# Designing a helical minibinder against RuvC

The target is bacterial RuvC, the endonuclease that resolves Holliday junctions.

Target sequence: MGMPFPGFERRMLILGIDPGSSSTGFGLVRNDGRNLVHVHHAQVSLAAKKTTSQKLARLYAATMEILREFQPEQAAVEGIFYGHNVKSMIVLGQARGAAMVAVANYGLEIAEYPPSVVKQAVVGYGKATKEQVQQMVAVVLNQRKIAGEHAADALAVAICHHHHQQLRHWEAKVKPL

Starting design: GIEAILEVIAESLKQNIRIGEKGLRFFRENLDSLDDELRRLSIVSVEDATRFLDGEARPALRIVRRALRRVRAQ

The predicted pose of the binder on its target:
Amino acid sequence: MGMPFPGFERRMLILGIDPGSSSTGFGLVRNDGRNLVHVHHAQVSLAAKKTTSQKLARLYAATMEILREFQPEQAAVEGIFYGHNVKSMIVLGQARGAAMVAVANYGLEIAEYPPSVVKQAVVGYGKATKEQVQQMVAVVLNQRKIAGEHAADALAVAICHHHHQQLRHWEAKVKPL
Amino acid sequence: GIEAILEVIAESLKQNIRIGEKGLRFFRENLDSLDDELRRLSIVSVEDATRFLDGEARPALRIVRRALRRVRAQ
């Protein structure tokens, strides 16, 4: 029989980010060997900041605070959904950019996942409703509930990244160099 | 090769099935919830999860497993 289960030494802490100009969500999950474990979630309001640049600076700072406090090994964000009007998409892109620069300055690459892929990872199917996703985040992480829709969405992205890494692990086992 | 690709597809389908089954169990347990929002969500979600599992995911996994058996027999 081998050494104690090494999963806790190889635990992968994953940060999911749901960036927005008025509110931003952060979600942290860890692979604890066989289980996906909730570590932390937060929602940060940017509403008190008066200008776009002030909101983006606060978003950058909040992201860096999370990175320094929890020191995740990986980070992920949801890809842009192009169904919004142009102004909303620009604002979302700016918020995403601020978060992505913080992650890059911390020294991590950030993974991006399409909305349908995030839904598939959390609920099983890509056409899941937002309400189904948020409820399943709580179910998957064994939480009674997740306060804050942006925090729940950030956790959904982190769950998605975890599942993607599991598939990459299987692929590496069967793939030549 | 083709065997490795099929193995990854099978694993992906199995992951989706496990999540769908977890959801189905949770929502079935809440079909009689006193929380109106959770009850309504549960009714819709049992239907959606069942359609996915029985109509899409499990049939697809059977096809992939059959293909794997053929490839391994060569």

The design is a 74-residue minibinder that meets RuvC with two helices. Along helix 1, Ala4, Val8, Glu11 and Ser12 face a target helix bearing Leu167, Trp170, Glu171 and Val174. Further on, the binder's Asn16 rests against target Gln120, Ile19 against Val122, Val123 and His163, and Lys22, Phe26 and Phe27 cover the patch formed by Gln135, Met136 and Val139. From helix 2, Leu41, Ser45 and Asp48 gather around target Gln132, while Phe52 lies on the loop at Gly124 and Tyr125.

All structures and outcomes here are computed, with effects on binding inferred from modelled complexes and not from experiment. Each round modifies the running best and is compared with it.

## Round 1: N16R

N16R is predicted to weaken binding greatly. The binder's Asn16, in helix 1, lies against target Gln120. Arginine keeps that contact and reaches far enough to hydrogen-bond to the backbone of Gly124. The added bond does not explain the loss, and the starting design remains the running best.

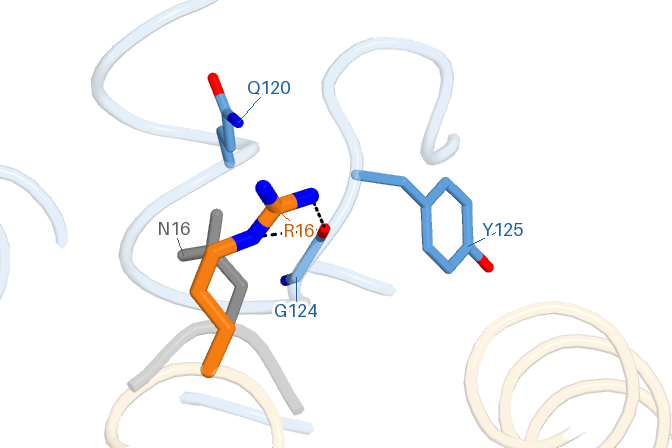
N16R beside target Gln120, Gly124 and Tyr125, with the old side chain in gray, the new one in orange and target residues in blue. In every panel, a dashed line is a polar contact in that particular model; the text counts only contacts that most of the models share.

## Round 2: Q15H

Q15H is predicted to be beneficial. Gln15, in helix 1, only grazes the target's His163, Gln166 and Leu167. Histidine settles against His163 and hydrogen-bonds to the backbone of Ala121, while the binder's neighboring Asn16 shifts from Gln120 to Gly124. A compact ring that can both pack and donate a hydrogen bond probably suits this partly polar site better than a flexible amide. The change is carried forward.

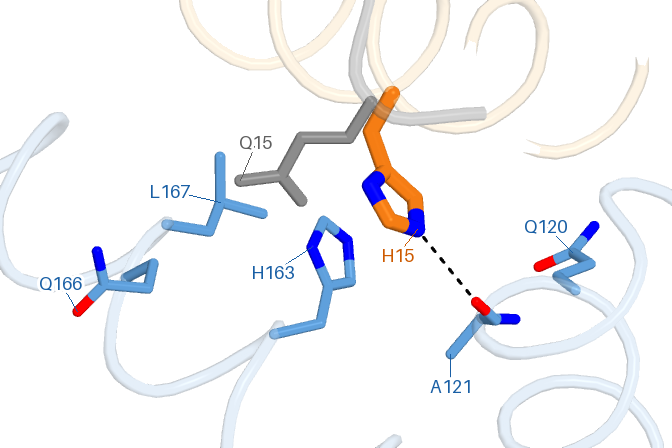
Q15H among target Ala121, His163, Gln166 and Leu167.

## Round 3: V8F

The calculation treats V8F as neutral. In the running best, Val8 of helix 1 touches target Leu167, Trp170 and Glu171. Phenylalanine keeps Trp170 and Glu171, but both it and the binder's Glu11 lose touch with Leu167. The ring seems to be accommodated without improving the fit, so valine stays.

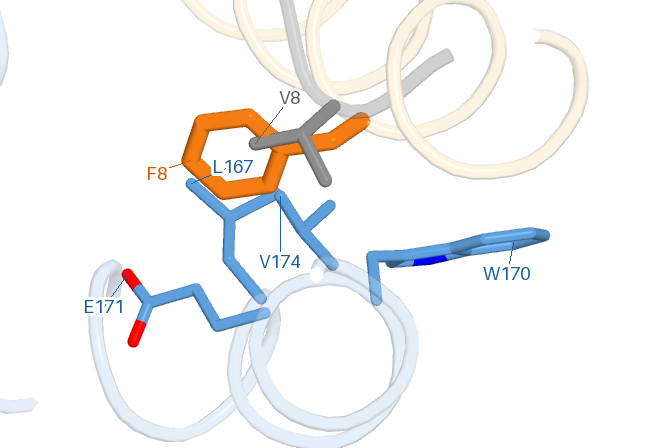
V8F with target Leu167, Trp170 and Glu171.

## Round 4: S12D

S12D gives a large predicted loss. Ser12, in helix 1, makes only glancing contact with target Leu167. With aspartate there, the complex cannot be modelled reliably, so no new contacts are available to explain the result. The change is dropped.

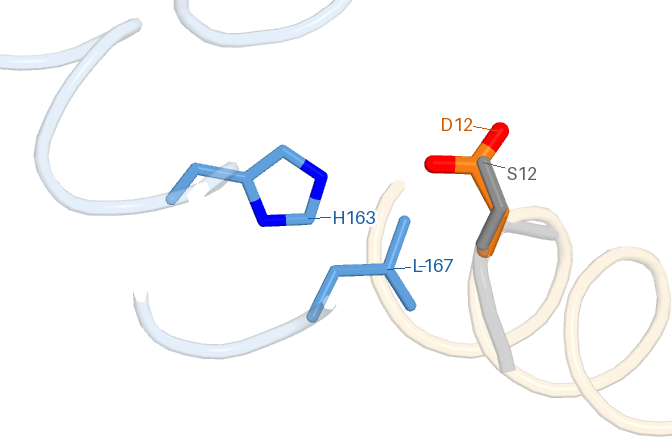
S12D laid onto the earlier design's pose, near target His163 and Leu167.

## Round 5: V8I and F27M

Together, V8I and F27M are strongly disfavored by the calculation. Both sit in helix 1, Val8 against target Leu167, Trp170 and Glu171, and Phe27 against Gln135 and Met136. The variant finds no dependable placement and is discarded. Trading a flat ring for flexible methionine may loosen the packing, but the two changes cannot be separated.

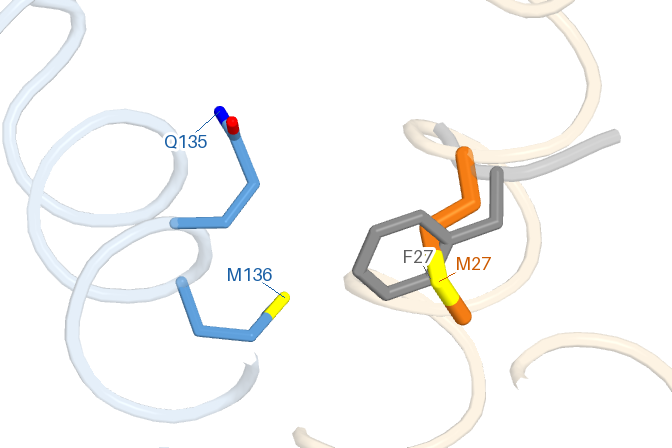
F27M laid onto the earlier design's pose, beside target Gln135 and Met136.

## Round 6: E7W and F27I

The design with E7W and F27I is expected to be a much weaker binder. Glu7, in helix 1, originally leans on target Trp170, and Phe27 on Gln135 and Met136. The new binding arrangement is uncertain, and neither change is kept. This pair and the previous one both remove Phe27, which suggests that its ring matters without proving it.

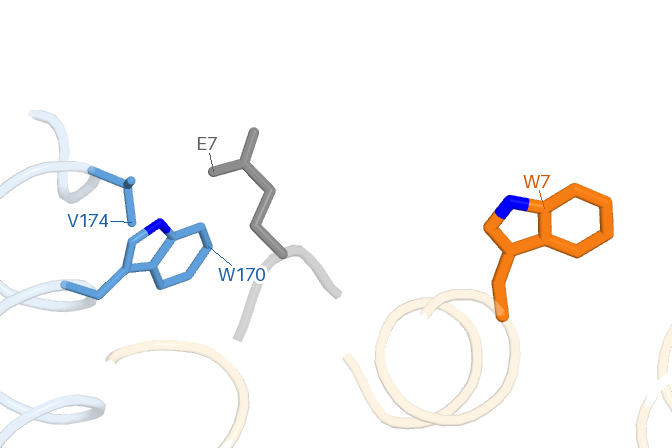
E7W laid onto the earlier design's pose, near target Trp170 and Val174.

## Round 7: N16R

N16R, now alongside His15, is predicted to be highly deleterious. The binder's Asn16 rests on target Gly124 in this background, whereas the arginine variant yields no trustworthy model of the complex. His15 is evidently not enough to make arginine useful, and Asn16 stays.

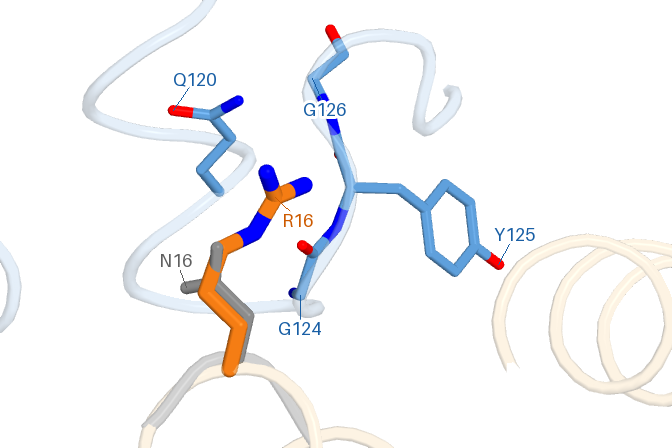
N16R laid onto the earlier design's pose, by target Gln120, Gly124 and Tyr125.

## Round 8: S12M and D48N

Combining S12M with D48N brings a steep predicted loss. Ser12 just brushes target Leu167, while Asp48, in helix 2, lies against Tyr125 and hydrogen-bonds to Gln132. The variant cannot be placed with confidence and is set aside. Added bulk at position 12, the missing charge at 48, or both could be responsible.

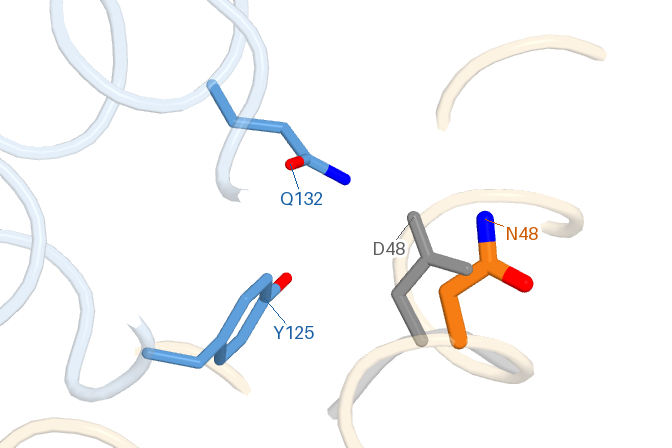
D48N laid onto the earlier design's pose, with target Tyr125 and Gln132.

## Round 9: E7I and I19Y

E7I with I19Y is predicted to weaken binding sharply. In the running best, Ile19 of helix 1 fills a hydrophobic patch made of target Val122, Val123, Met136 and Val140. Tyrosine retains only Val122 and Val140. Position 7 moves from target Trp170 to Val174, and the binder's Val8 and Glu11 lose Trp170 and Leu167, respectively.

A long ring with a polar tip may fit the patch poorly, although E7I could also contribute. The running best is unchanged.

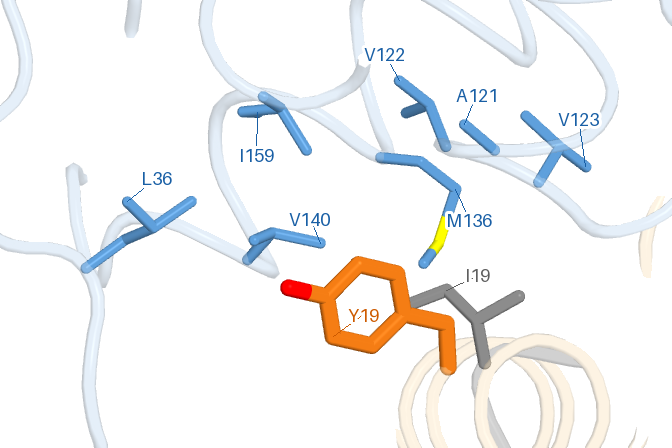
I19Y among target Val122, Val123, Met136 and Val140.

## Round 10: H15W

The calculation heavily disfavors H15W. Tryptophan preserves the hydrogen bond that His15 makes to the target's Ala121 backbone, along with its His163 contact, and extends to Ile159 and His162. The binder's Lys22 also gains hydrogen bonds to Asn142 and the Val140 backbone.

Toward the start of helix 1, however, Glu7 loses target Trp170 and Glu11 loses Leu167. The larger ring may nudge the helix out of position, though the contacts alone do not account for so large a predicted loss. His15 is retained.

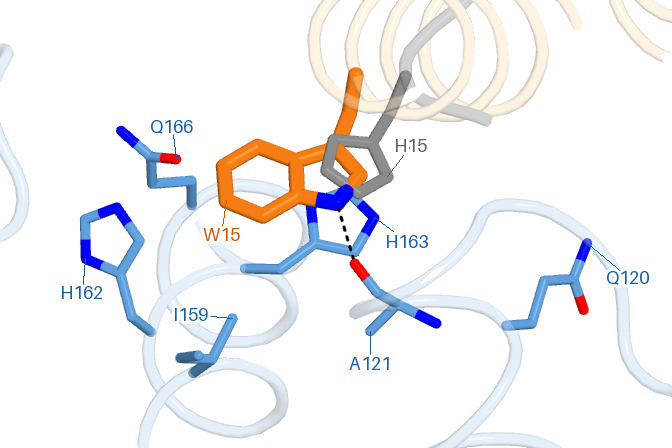
H15W with target Ala121, Ile159, His162 and His163.

## Round 11: S12D and N16R

Made together, S12D and N16R are predicted to strengthen binding. Where Ser12 hardly reached target Leu167, Asp12 packs against it and hydrogen-bonds to His163. Arg16 keeps asparagine's contact with Gly124, adds Gln120 and hydrogen-bonds to the Gly124 backbone. The binder's Glu7 and Val8 give up Trp170, and Glu11 gives up Leu167.

Each change alone gave a large predicted loss on this same background, in rounds 4 and 7, so the benefit belongs to the pair. The positions are about one helical turn apart, and their opposite charges may balance or orient each other as they engage the target. That explanation is an inference. This variant becomes the running best.

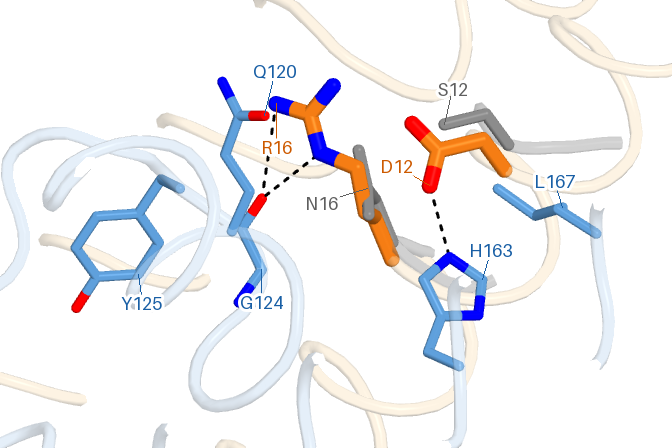
S12D and N16R with target Gln120, Gly124, His163 and Leu167.

## Round 12: D12E

D12E is predicted to be neutral. Glutamate keeps the hydrogen bond to target His163 but packs against that residue instead of Leu167, and the binder's Glu7 and Val8 regain Trp170. With Arg16 present, a carboxylate of either length appears to serve. Asp12 stays.

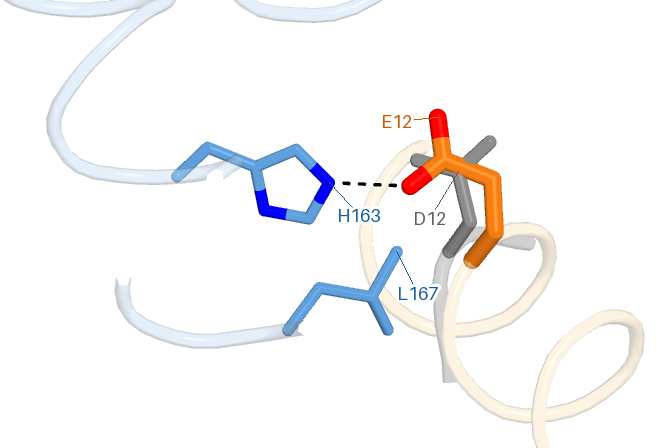
D12E beside target His163 and Leu167.

## Round 13: E11Y

With E11Y, the design is expected to be a far weaker binder. Glu11, in helix 1, lies against target Trp170. Tyrosine might in principle stack on that ring, but no reliable complex emerges, leaving the cause unclear. Glutamate is kept.

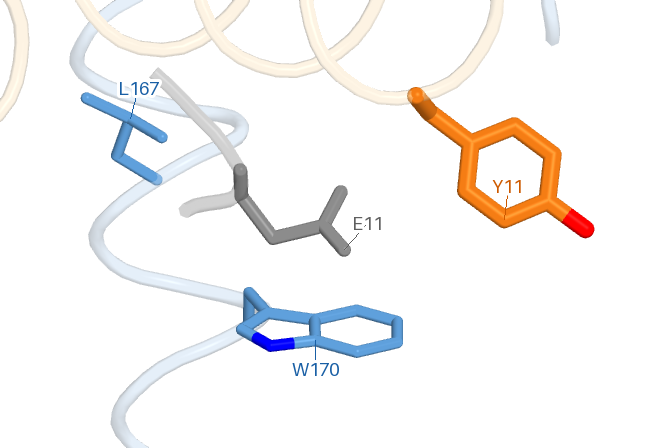
E11Y laid onto the earlier design's pose, near target Leu167 and Trp170.

## Round 14: H15N and A49V

H15N and A49V are jointly predicted to be very deleterious. His15 packs against target Ala121 and His163 and bonds to the Ala121 backbone, while Ala49, in helix 2, scarcely meets Tyr125. The variant's placement is uncertain, and it is dropped. Losing the histidine ring is a plausible cause, but crowding by valine cannot be excluded.

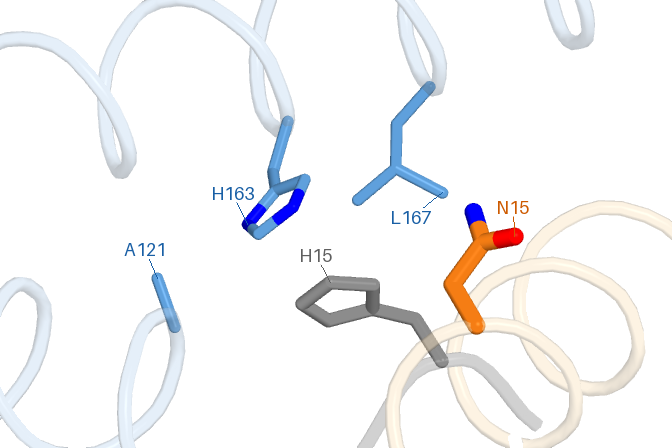
H15N with target Ala121, His163 and Leu167.

## Round 15: L41M

L41M leaves predicted binding essentially unchanged. Leu41, in helix 2, lies across target Glu131, Gln132 and Gln135, and methionine keeps all but Gln132. Either nonpolar side chain seems able to cover these polar residues, and leucine remains.

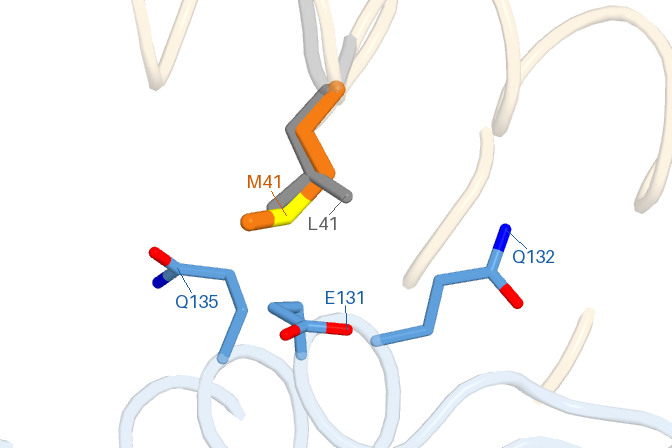
L41M against target Glu131, Gln132 and Gln135.

## Round 16: D12N and K22I

D12N with K22I produces a major predicted loss. Asp12 bonds to target His163 and touches Leu167, and Lys22, also in helix 1, rests on Val139. No convincing arrangement is found for the variant, so neither change is adopted. Removing the negative charge near Arg16 could be the reason, but K22I is not tested separately.

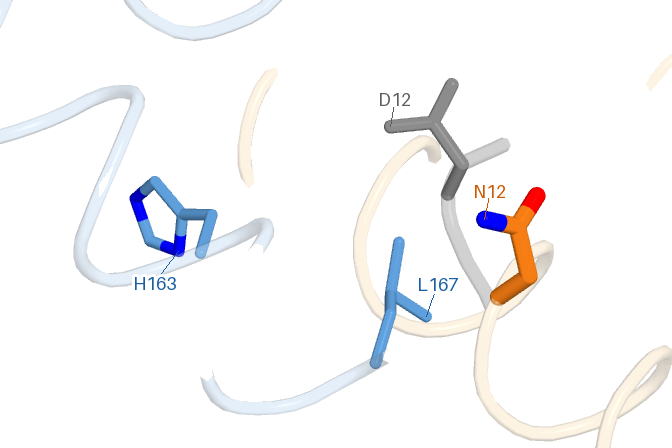
D12N laid onto the earlier design's pose, beside target His163 and Leu167.

## The final design

The best design overall comes from round 11 and carries S12D, Q15H and N16R. Its interface is modelled with confidence, and it is expected to be a stronger binder than the starting design.

Final sequence: GIEAILEVIAEDLKHRIRIGEKGLRFFRENLDSLDDELRRLSIVSVEDATRFLDGEARPALRIVRRALRRVRAQ

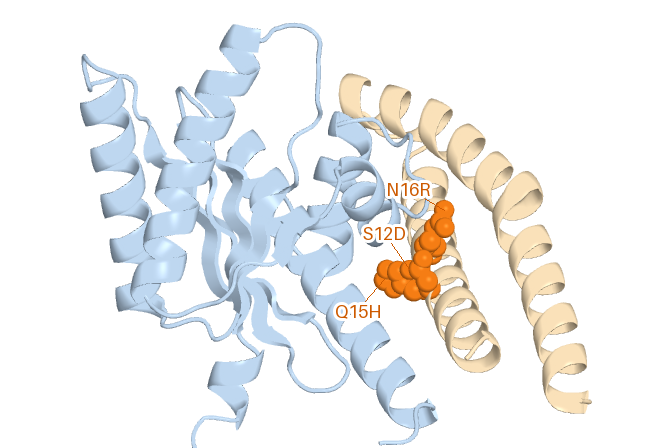
The whole final complex, with the target in pale blue, the binder in pale orange and side chains that differ from the start as orange spheres.

## What RuvC wants from a binder

The predictions favor a polar cluster on helix 1. At binder position 15 they prefer histidine, which reaches the target's Ala121 backbone and His163, over glutamine or bulky tryptophan. They also favor an acidic residue at 12, bonded to His163, paired with arginine at 16, bonded to the Gly124 backbone. Introducing either Asp12 or Arg16 alone is strongly disfavored.

Around this cluster, the favored models keep the binder's Ile19 on target Val123, Lys22 on Val139, and Phe26 and Phe27 over Gln135 and its neighbors. On helix 2, Ser45 and Asp48 hydrogen-bond to Gln132, and Phe52 covers the Gly124–Tyr125 loop. These positions were changed only in pairs or not at all, so their individual requirements are less certain.

The calculation tolerates valine or phenylalanine at binder position 8, and leucine or methionine at 41. It argues against tyrosine at 11 and tryptophan at 15 and, more tentatively, against tyrosine at 19 or removing the ring at 27.